# Designing a helical minibinder for an acidic face of Imm1

This site on Imm1, an immunity protein from Actinomycetes, posed a mixed chemical problem: hydrophobic and aromatic side chains lay among many acidic ones. A binder had to cover the greasy surface without stripping water from carboxylates and leaving them unpaired. All structures and binding effects here were computed rather than measured, so they may be mistaken.

Target sequence: MESWTLTDGAAPMSADTVTEVLRSRIAAGKLDTWLESASGRSLAVVSNTERAMVMLLEHPGDPGEHAADPGADADGWSDGFELSNGQSDEYPDTDTVPLGEAFRIVRHILATGRPPADAAWVVDR

Starting binder, 66 residues: SMTEIFARLFERSGSTLLAIRMFRYVRRFVEDGGDEEEVRRKLKELDGLSDEEIDEIIRAMKEVRQ

Co-folded model of the target and the binder:
């Protein structure tokens, strides 16, 4: 079983704890959350409080994979994804998911190493 | 390759999230079509890439997609 750690504060994370940590960070205005695994994988959750961009990197320099929402407006964009460095990101709506779906996907990755089979998932590499 | 294209963007920006946004903008344009001038404008706003740098990235990604 692979272990995961929240990079901010180096706290161990598990499937059982991660949703509450994500929810608490978002409520406190910490909208970007990074997790790292012992094998060198990275998982990012960047939220605007309503939606999140969720991406998984297998190693540094990987273009990665990300959660998708094919039901979102294909031309839609959302902003407000504020990073800890003060920059504000925007993403196409189809490259983000509602927070509940983001939490579900992250829990599953921490528990199994992969997103749920029924999550819309894009390989960017 | 897509990984080599991303590595160029990452080396230029030094930021994973910024490189990912630039990479995804170009890929969407190449794969789905759209307004090239709008993609250029967004890339310049994000990281100040020159027109030449943007041209090179778009060309490289089109070649991968052939």
């Amino acid at each position: 079983m692979e272990s995961w750690t929240l990079t901010d504060g180096a706290a161990p994370m598990s499937a059982d704890t991660v949703t509450e940590v994500l929810r608490s960070r978002i409520a406190a205005g910490k909208l970007d959350t990074w997790l790292e695994s012992a094998s060198g994988r990275s998982l990012a959750v960047v939220s605007n409080t309503e939606r999140a961009m969720v991406m998984l990197l297998e190693h540094p320099g990987d273009p990665g994979e990300h959660a998708a929402d094919p039901g979102a407006d294909a031309d839609g964009w959302s902003d407000g994804f504020e990073l800890s460095n003060g920059q504000s990101d925007e993403y196409p709506d189809t490259d983000t998911v509602p927070l509940g779906e983001a939490f579900r996907i992250v829990r599953h990755i921490l528990a199994t190493g992969r997103p749920p089979a029924d999550a819309a998932w894009v390989v960017d590499r | 390759s897509m990984t080599e294209i991303f590595a160029r963007l990452f080396e230029r920006s030094g930021s994973t999230l910024l490189a990912i946004r630039m990479f995804r903008y170009v890929r969407r344009f190449v794969e789905d079509g759209g307004d090239e001038e709008e993609v250029r404008r967004k890339l310049k706003e994000l990281d100040g890439l020159s027109d030449e740098e943007i041209d090179e990235i778009i060309r490289a990604m089109k070649e991968v997609r052939q």

The binder faced Imm1 mainly through helix 2. Each variant was made from, and compared with, the best design so far, called the reference. Mutations always refer to the binder.

## Variant 1

Met2 to Leu, Arg24 to Trp, Tyr25 to Lys and Asp32 to His had a strongly negative predicted effect. In helix 2, Arg24 had rested on target His66 and paired with target Asp124, while Tyr25 lay against target Trp77. No reliable complex was modelled, and no single mutation could be blamed.

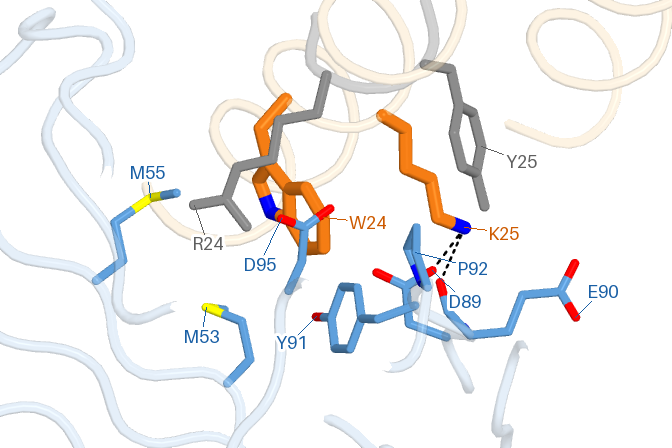
Arg24 to Trp and Tyr25 to Lys, with old side chains gray, new ones orange, and target residues, including Met55, Tyr91 and Asp95, blue. Throughout, dashed lines are the polar contacts of just the one model drawn; the discussion ignores those that don't recur across predictions.

## Variant 2

For Asp47 to Ala, in a loop, and Arg65 to Leu, in helix 4, the predicted effect was strongly positive. Neither position touched Imm1 steadily before or after, so direct contacts did not explain the gain. Elsewhere, binder Arg27 exchanged its salt bridge to target Asp124 for a hydrogen bond to the backbone of target Arg125. Both mutations were carried forward.

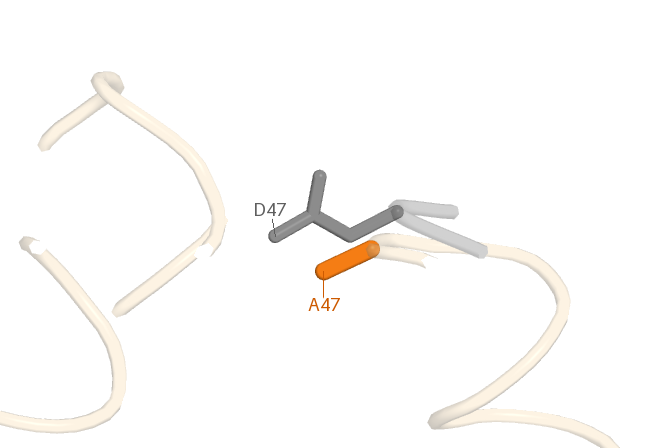
Asp47 to Ala, with no target residue near enough to draw.

## Variant 3

Arg24 to Trp and Tyr25 to Lys gave a strongly negative predicted effect. This pair sufficed to leave the binder without a dependable placement, plausibly because it removed both the charge facing target Asp124 and the ring against target Trp77.

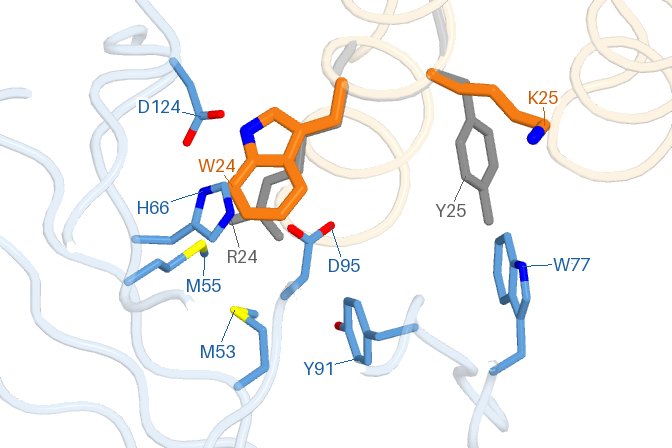
Arg24 to Trp and Tyr25 to Lys, overlaid on the reference pose near target His66, Trp77 and Asp124.

## Variant 4

The predicted effect of Arg24 to Trp with Arg28 to Tyr was strongly negative. These arginines, a helical turn apart, had formed salt bridges with target Asp124 and Asp95, respectively. Neutral rings cannot supply that pairing, which may be why no convincing complex emerged.

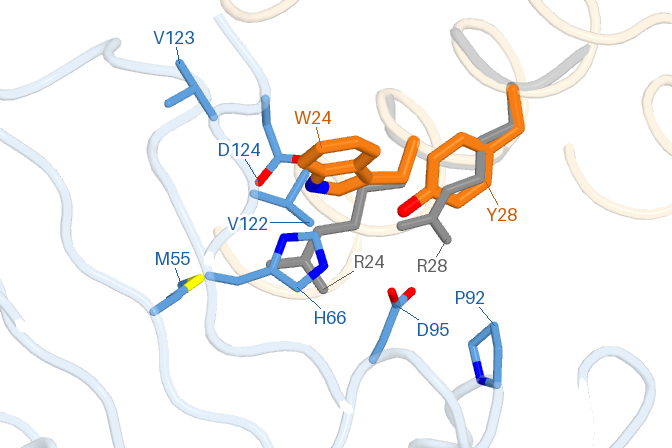
Arg24 to Trp and Arg28 to Tyr, overlaid on the reference pose near target His66, Asp95 and Asp124.

## Variant 5

Together, Phe6 to Tyr, Phe10 to Leu, Ser15 to Asp and Asp32 to Arg had a positive predicted effect. In helix 1, Tyr6 kept contact with target Gly61 and Pro63 and added Asp62, while Leu10 merely grazed that loop. Binder Asp15, in a loop, gained a hydrogen bond to target Ser84.

Binder position 32, previously without a steady partner, now formed a salt bridge with target Asp75 and a hydrogen bond to the backbone of target Ala74. Trading an acid for a base seemed to suit this surface, although its contribution was not isolated. All four mutations entered the reference.

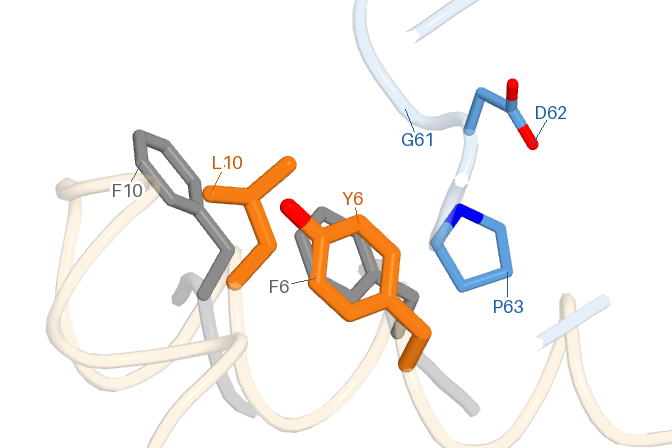
Phe6 to Tyr and Phe10 to Leu beside target Gly61, Asp62 and Pro63.

## Variant 6

Met2 to Arg, Asp15 to Arg, Leu18 to Ile and Glu45 to Lys were strongly negative in predicted effect. Position 15 lost its hydrogen bond to target Ser84, and position 18 left target Leu83. Arg2 stayed against target Arg125, bringing like charges together. Any of these changes could have contributed.

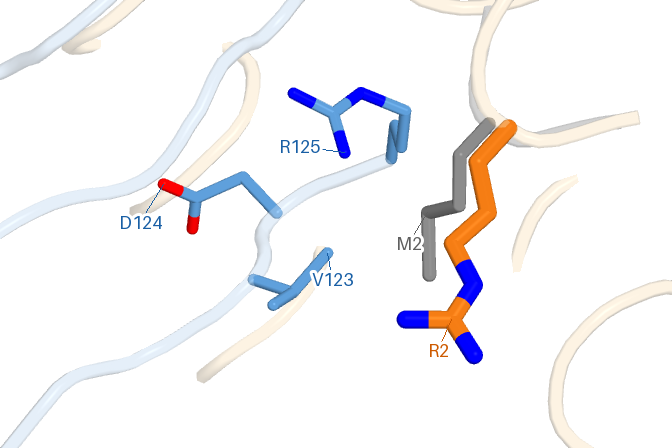
Met2 to Arg beside target Val123, Asp124 and Arg125.

## Variant 7

A large negative predicted effect followed Leu10 to Phe, Arg21 to Glu, Arg24 to Ile and Lys42 to Leu. Arg21 and helix 3's Lys42 had paired with target Asp89, and Arg24 with target Asp124. Losing these positive charges probably spoiled the electrostatic match, and the binder's placement became uncertain.

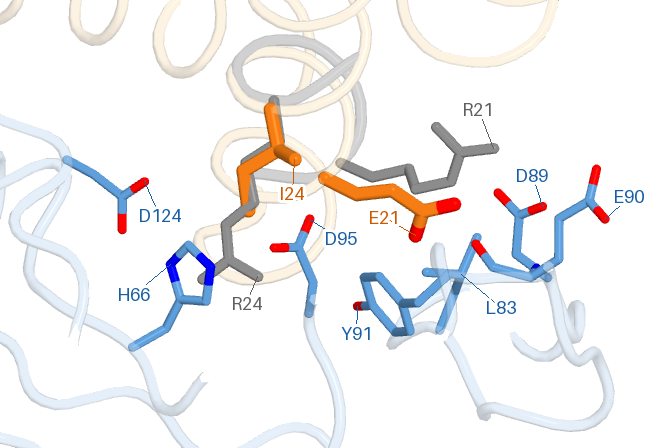
Arg21 to Glu and Arg24 to Ile, overlaid on the reference pose near target His66, Asp89 and Asp124.

## Variant 8

With Tyr6 to Lys and Lys42 to Arg, the predicted effect was strongly negative. Lys6 hydrogen-bonded to the target backbone at Pro60 and Asp62 but no longer covered Gly61, and Arg42 paired with target Glu90 instead of Asp89. The new polar contacts apparently did not compensate for those given up.

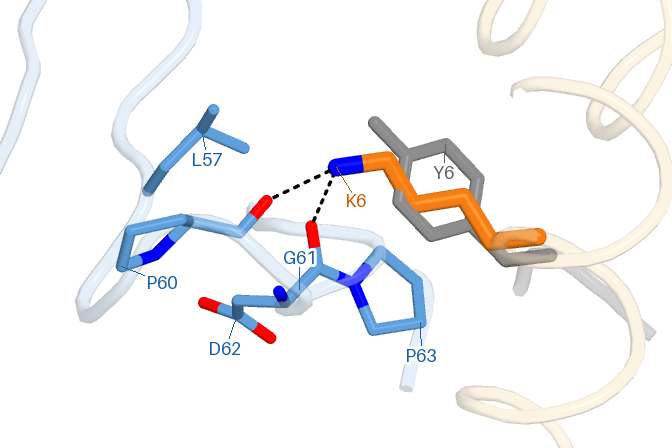
Tyr6 to Lys beside target Pro60, Gly61, Asp62 and Pro63.

## Variant 9

Arg21 to Asp and Phe23 to Val produced a negative predicted effect. Arg21 had lain against target Trp77 and Tyr91 while pairing with target Asp89; its replacement put a like charge beside that carboxylate. The smaller Val23 lost the ring's contacts with target Pro63 and Asp124. Both repulsion and lost packing were plausible causes.

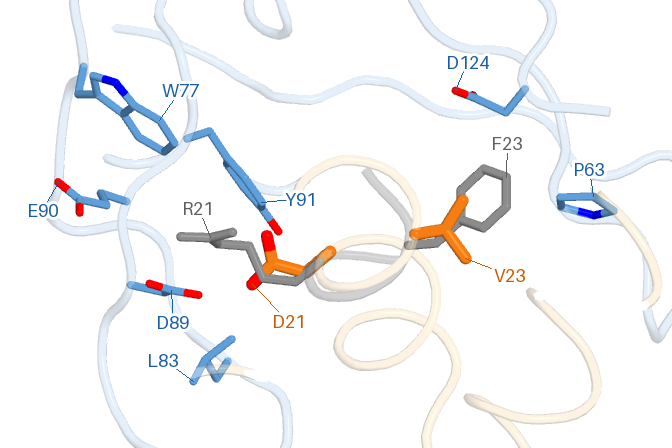
Arg21 to Asp and Phe23 to Val near target Pro63, Trp77, Asp89 and Tyr91.

## Variant 10

Combining Arg24 to Trp with Arg32 to Tyr had a strongly negative predicted effect. No trustworthy pose remained, perhaps because aromatic side chains could not replace the salt bridges to target Asp124 and Asp75.

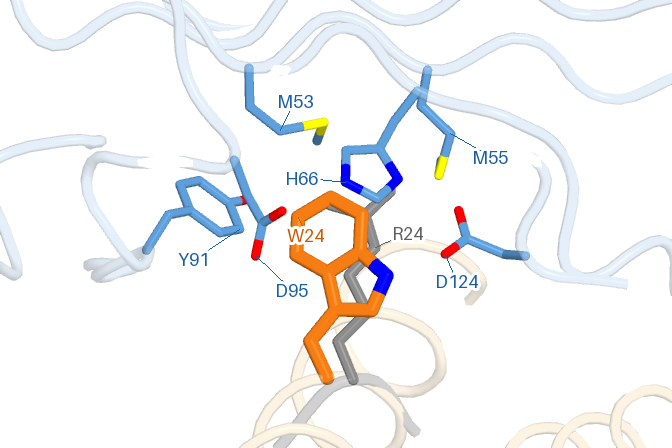
Arg24 to Trp near target Met55, His66 and Asp124.

## Variant 11

The predicted effect was strongly negative for Met2 to Gln, Leu17 to Asp, Arg21 to Gln and Glu45 to Leu. Leu17, early in helix 2, had nestled against target Trp34, Val46 and Leu83. Burying a carboxylate there would probably be costly, though the modelled complex was too uncertain to show this.

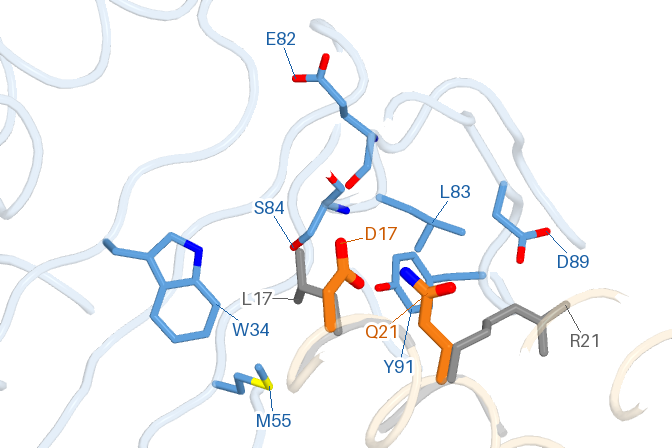
Arg21 to Gln and Leu17 to Asp, overlaid on the reference pose near target Trp34, Leu83 and Asp89.

## Variant 12

Asp15 to Asn, Leu17 to Ser, Arg24 to Tyr and Tyr25 to Val brought a large negative predicted effect. The binder found no well-defined position. Serine and valine offered less surface to target Trp34 and Trp77, respectively, which may have compounded the loss of charge opposite target Asp124.

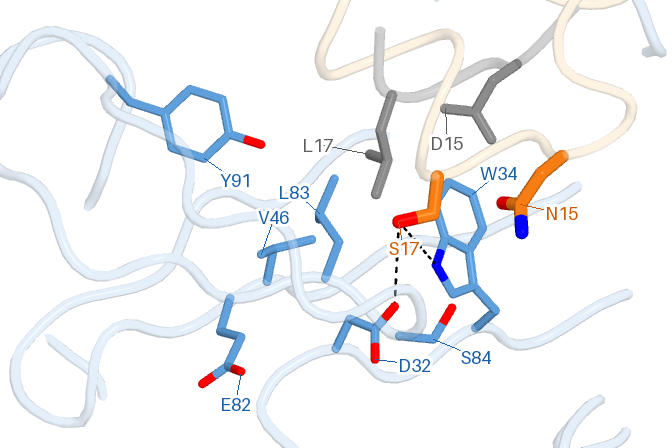
Leu17 to Ser and Asp15 to Asn near target Trp34, Val46, Leu83 and Ser84.

## Variant 13

For Tyr6 to Asn, Leu17 to Met, Arg24 to Thr and Glu45 to Leu, the predicted effect was negative. Met17 still occupied the hydrophobic patch at target Trp34 and Leu83, and Asn6 hydrogen-bonded to the target backbone at Gly61 and Asp62. Thr24 lost target His66 and Asp124, a likely cost, although a modelled complex survived without this arginine.

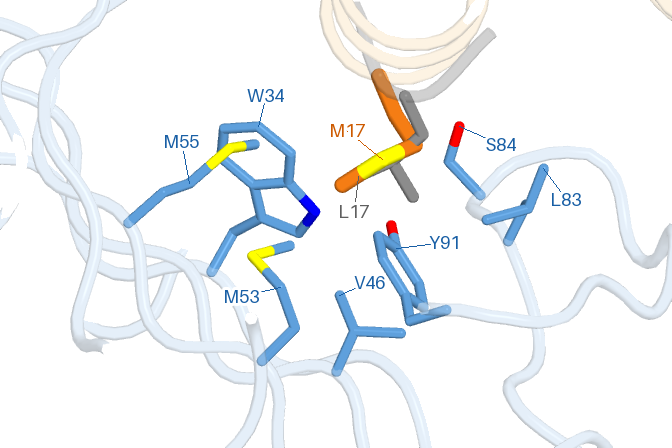
Leu17 to Met near target Trp34, Met55, Leu83 and Ser84.

## Variant 14

Tyr6 to Arg and Arg32 to Phe had a strongly negative predicted effect. They removed the ring lying on the target's Gly61 to Pro63 loop and the charge paired with target Asp75. Either loss might explain why the binder could no longer be placed reliably.

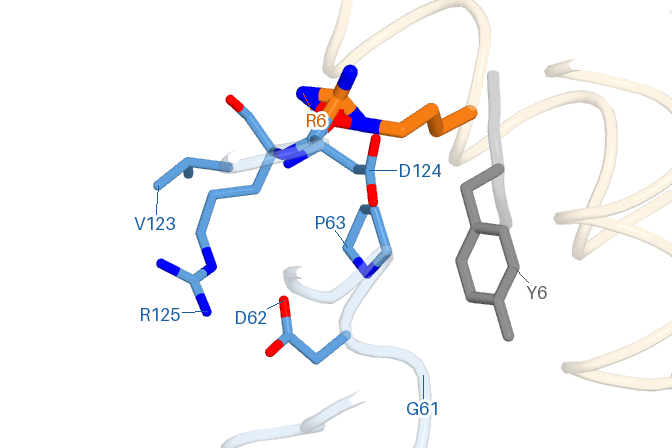
Tyr6 to Arg near target Gly61, Asp62, Pro63 and Asp124.

## Variant 15

A negative predicted effect came from Tyr6 to Phe, Arg27 to Lys, Glu38 to Asp and Glu63 to Ala. Phe6 touched the same target loop residues as tyrosine, Lys27 still brushed target Asp124, and binder positions 38 and 63 stayed off the interface. The contacts offered no clear explanation.

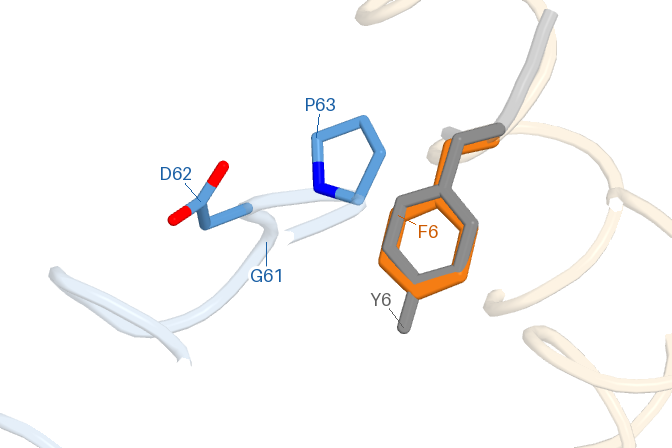
Tyr6 to Phe beside target Gly61, Asp62 and Pro63.

## Variant 16

Leu10 to Gly, Thr16 to Met, Arg24 to Ser and Arg32 to Leu gave a strongly negative predicted effect. No credible pose was found. The partners of target Asp124 and Asp75 were gone, glycine may have loosened helix 1, and methionine may have crowded target Trp34, where Thr16 had rested.

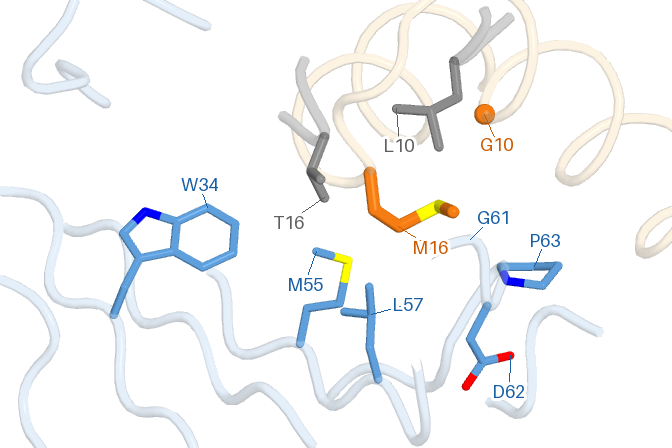
Thr16 to Met and Leu10 to Gly near target Trp34, Leu57 and Gly61.

## Variant 17

With Asp15 to Asn, Arg24 to Leu, Arg27 to Asn and Lys42 to Arg, the predicted effect was strongly negative. Removing positive charge near target Asp124 was a plausible cause, but the partners of target Ser84 and Asp89 also changed, and the new contacts could not be resolved.

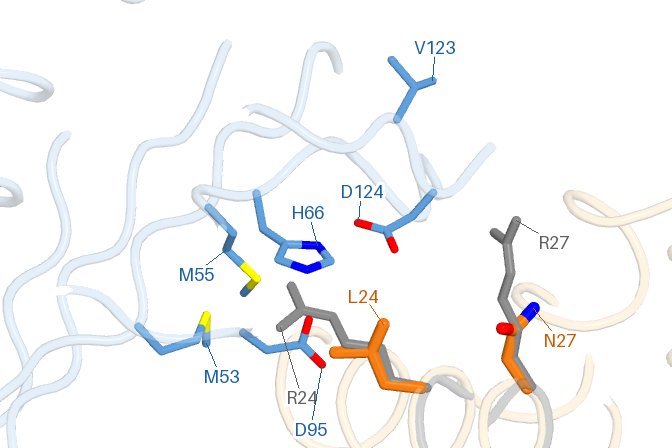
Arg24 to Leu and Arg27 to Asn, overlaid on the reference pose near target His66, Val123 and Asp124.

## What Imm1 wants from a binder

Variant 5 was the best design overall, with a confidently modelled interface and a strongly positive predicted effect relative to the start. It carried Phe6 to Tyr, Phe10 to Leu, Ser15 to Asp, Asp32 to Arg, Asp47 to Ala and Arg65 to Leu.

Final sequence: SMTEIYARLLERSGDTLLAIRMFRYVRRFVERGGDEEEVRRKLKELAGLSDEEIDEIIRAMKEVLQ

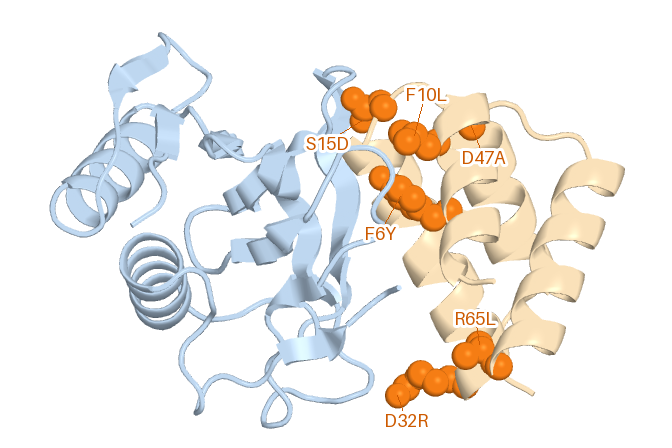
The final complex, with the target pale blue, the binder pale orange, and side chains differing from the start as orange spheres.

The predictions favored a helix combining hydrophobic packing with long, positive side chains. Binder Leu17 and Ile20 covered the patch around target Trp34, Met55 and Leu83. Aromatic rings at binder positions 6 and 23 met target Pro63, and another at 25 met target Trp77. Binder Arg21, Arg24 and Arg32 paired with target Asp89, Asp124 and Asp75, respectively, supported by binder Asp15, Arg28 and Lys42. Away from the interface, binder Ala47 and Leu65 were favored as a pair.

Because mutations came in groups, these individual roles remained inferences. The predictions disfavored variants that put an acid at binder position 21, a small polar residue at 17 or a non-aromatic one at 6, and, most often tested, those that replaced Arg24 with an uncharged side chain.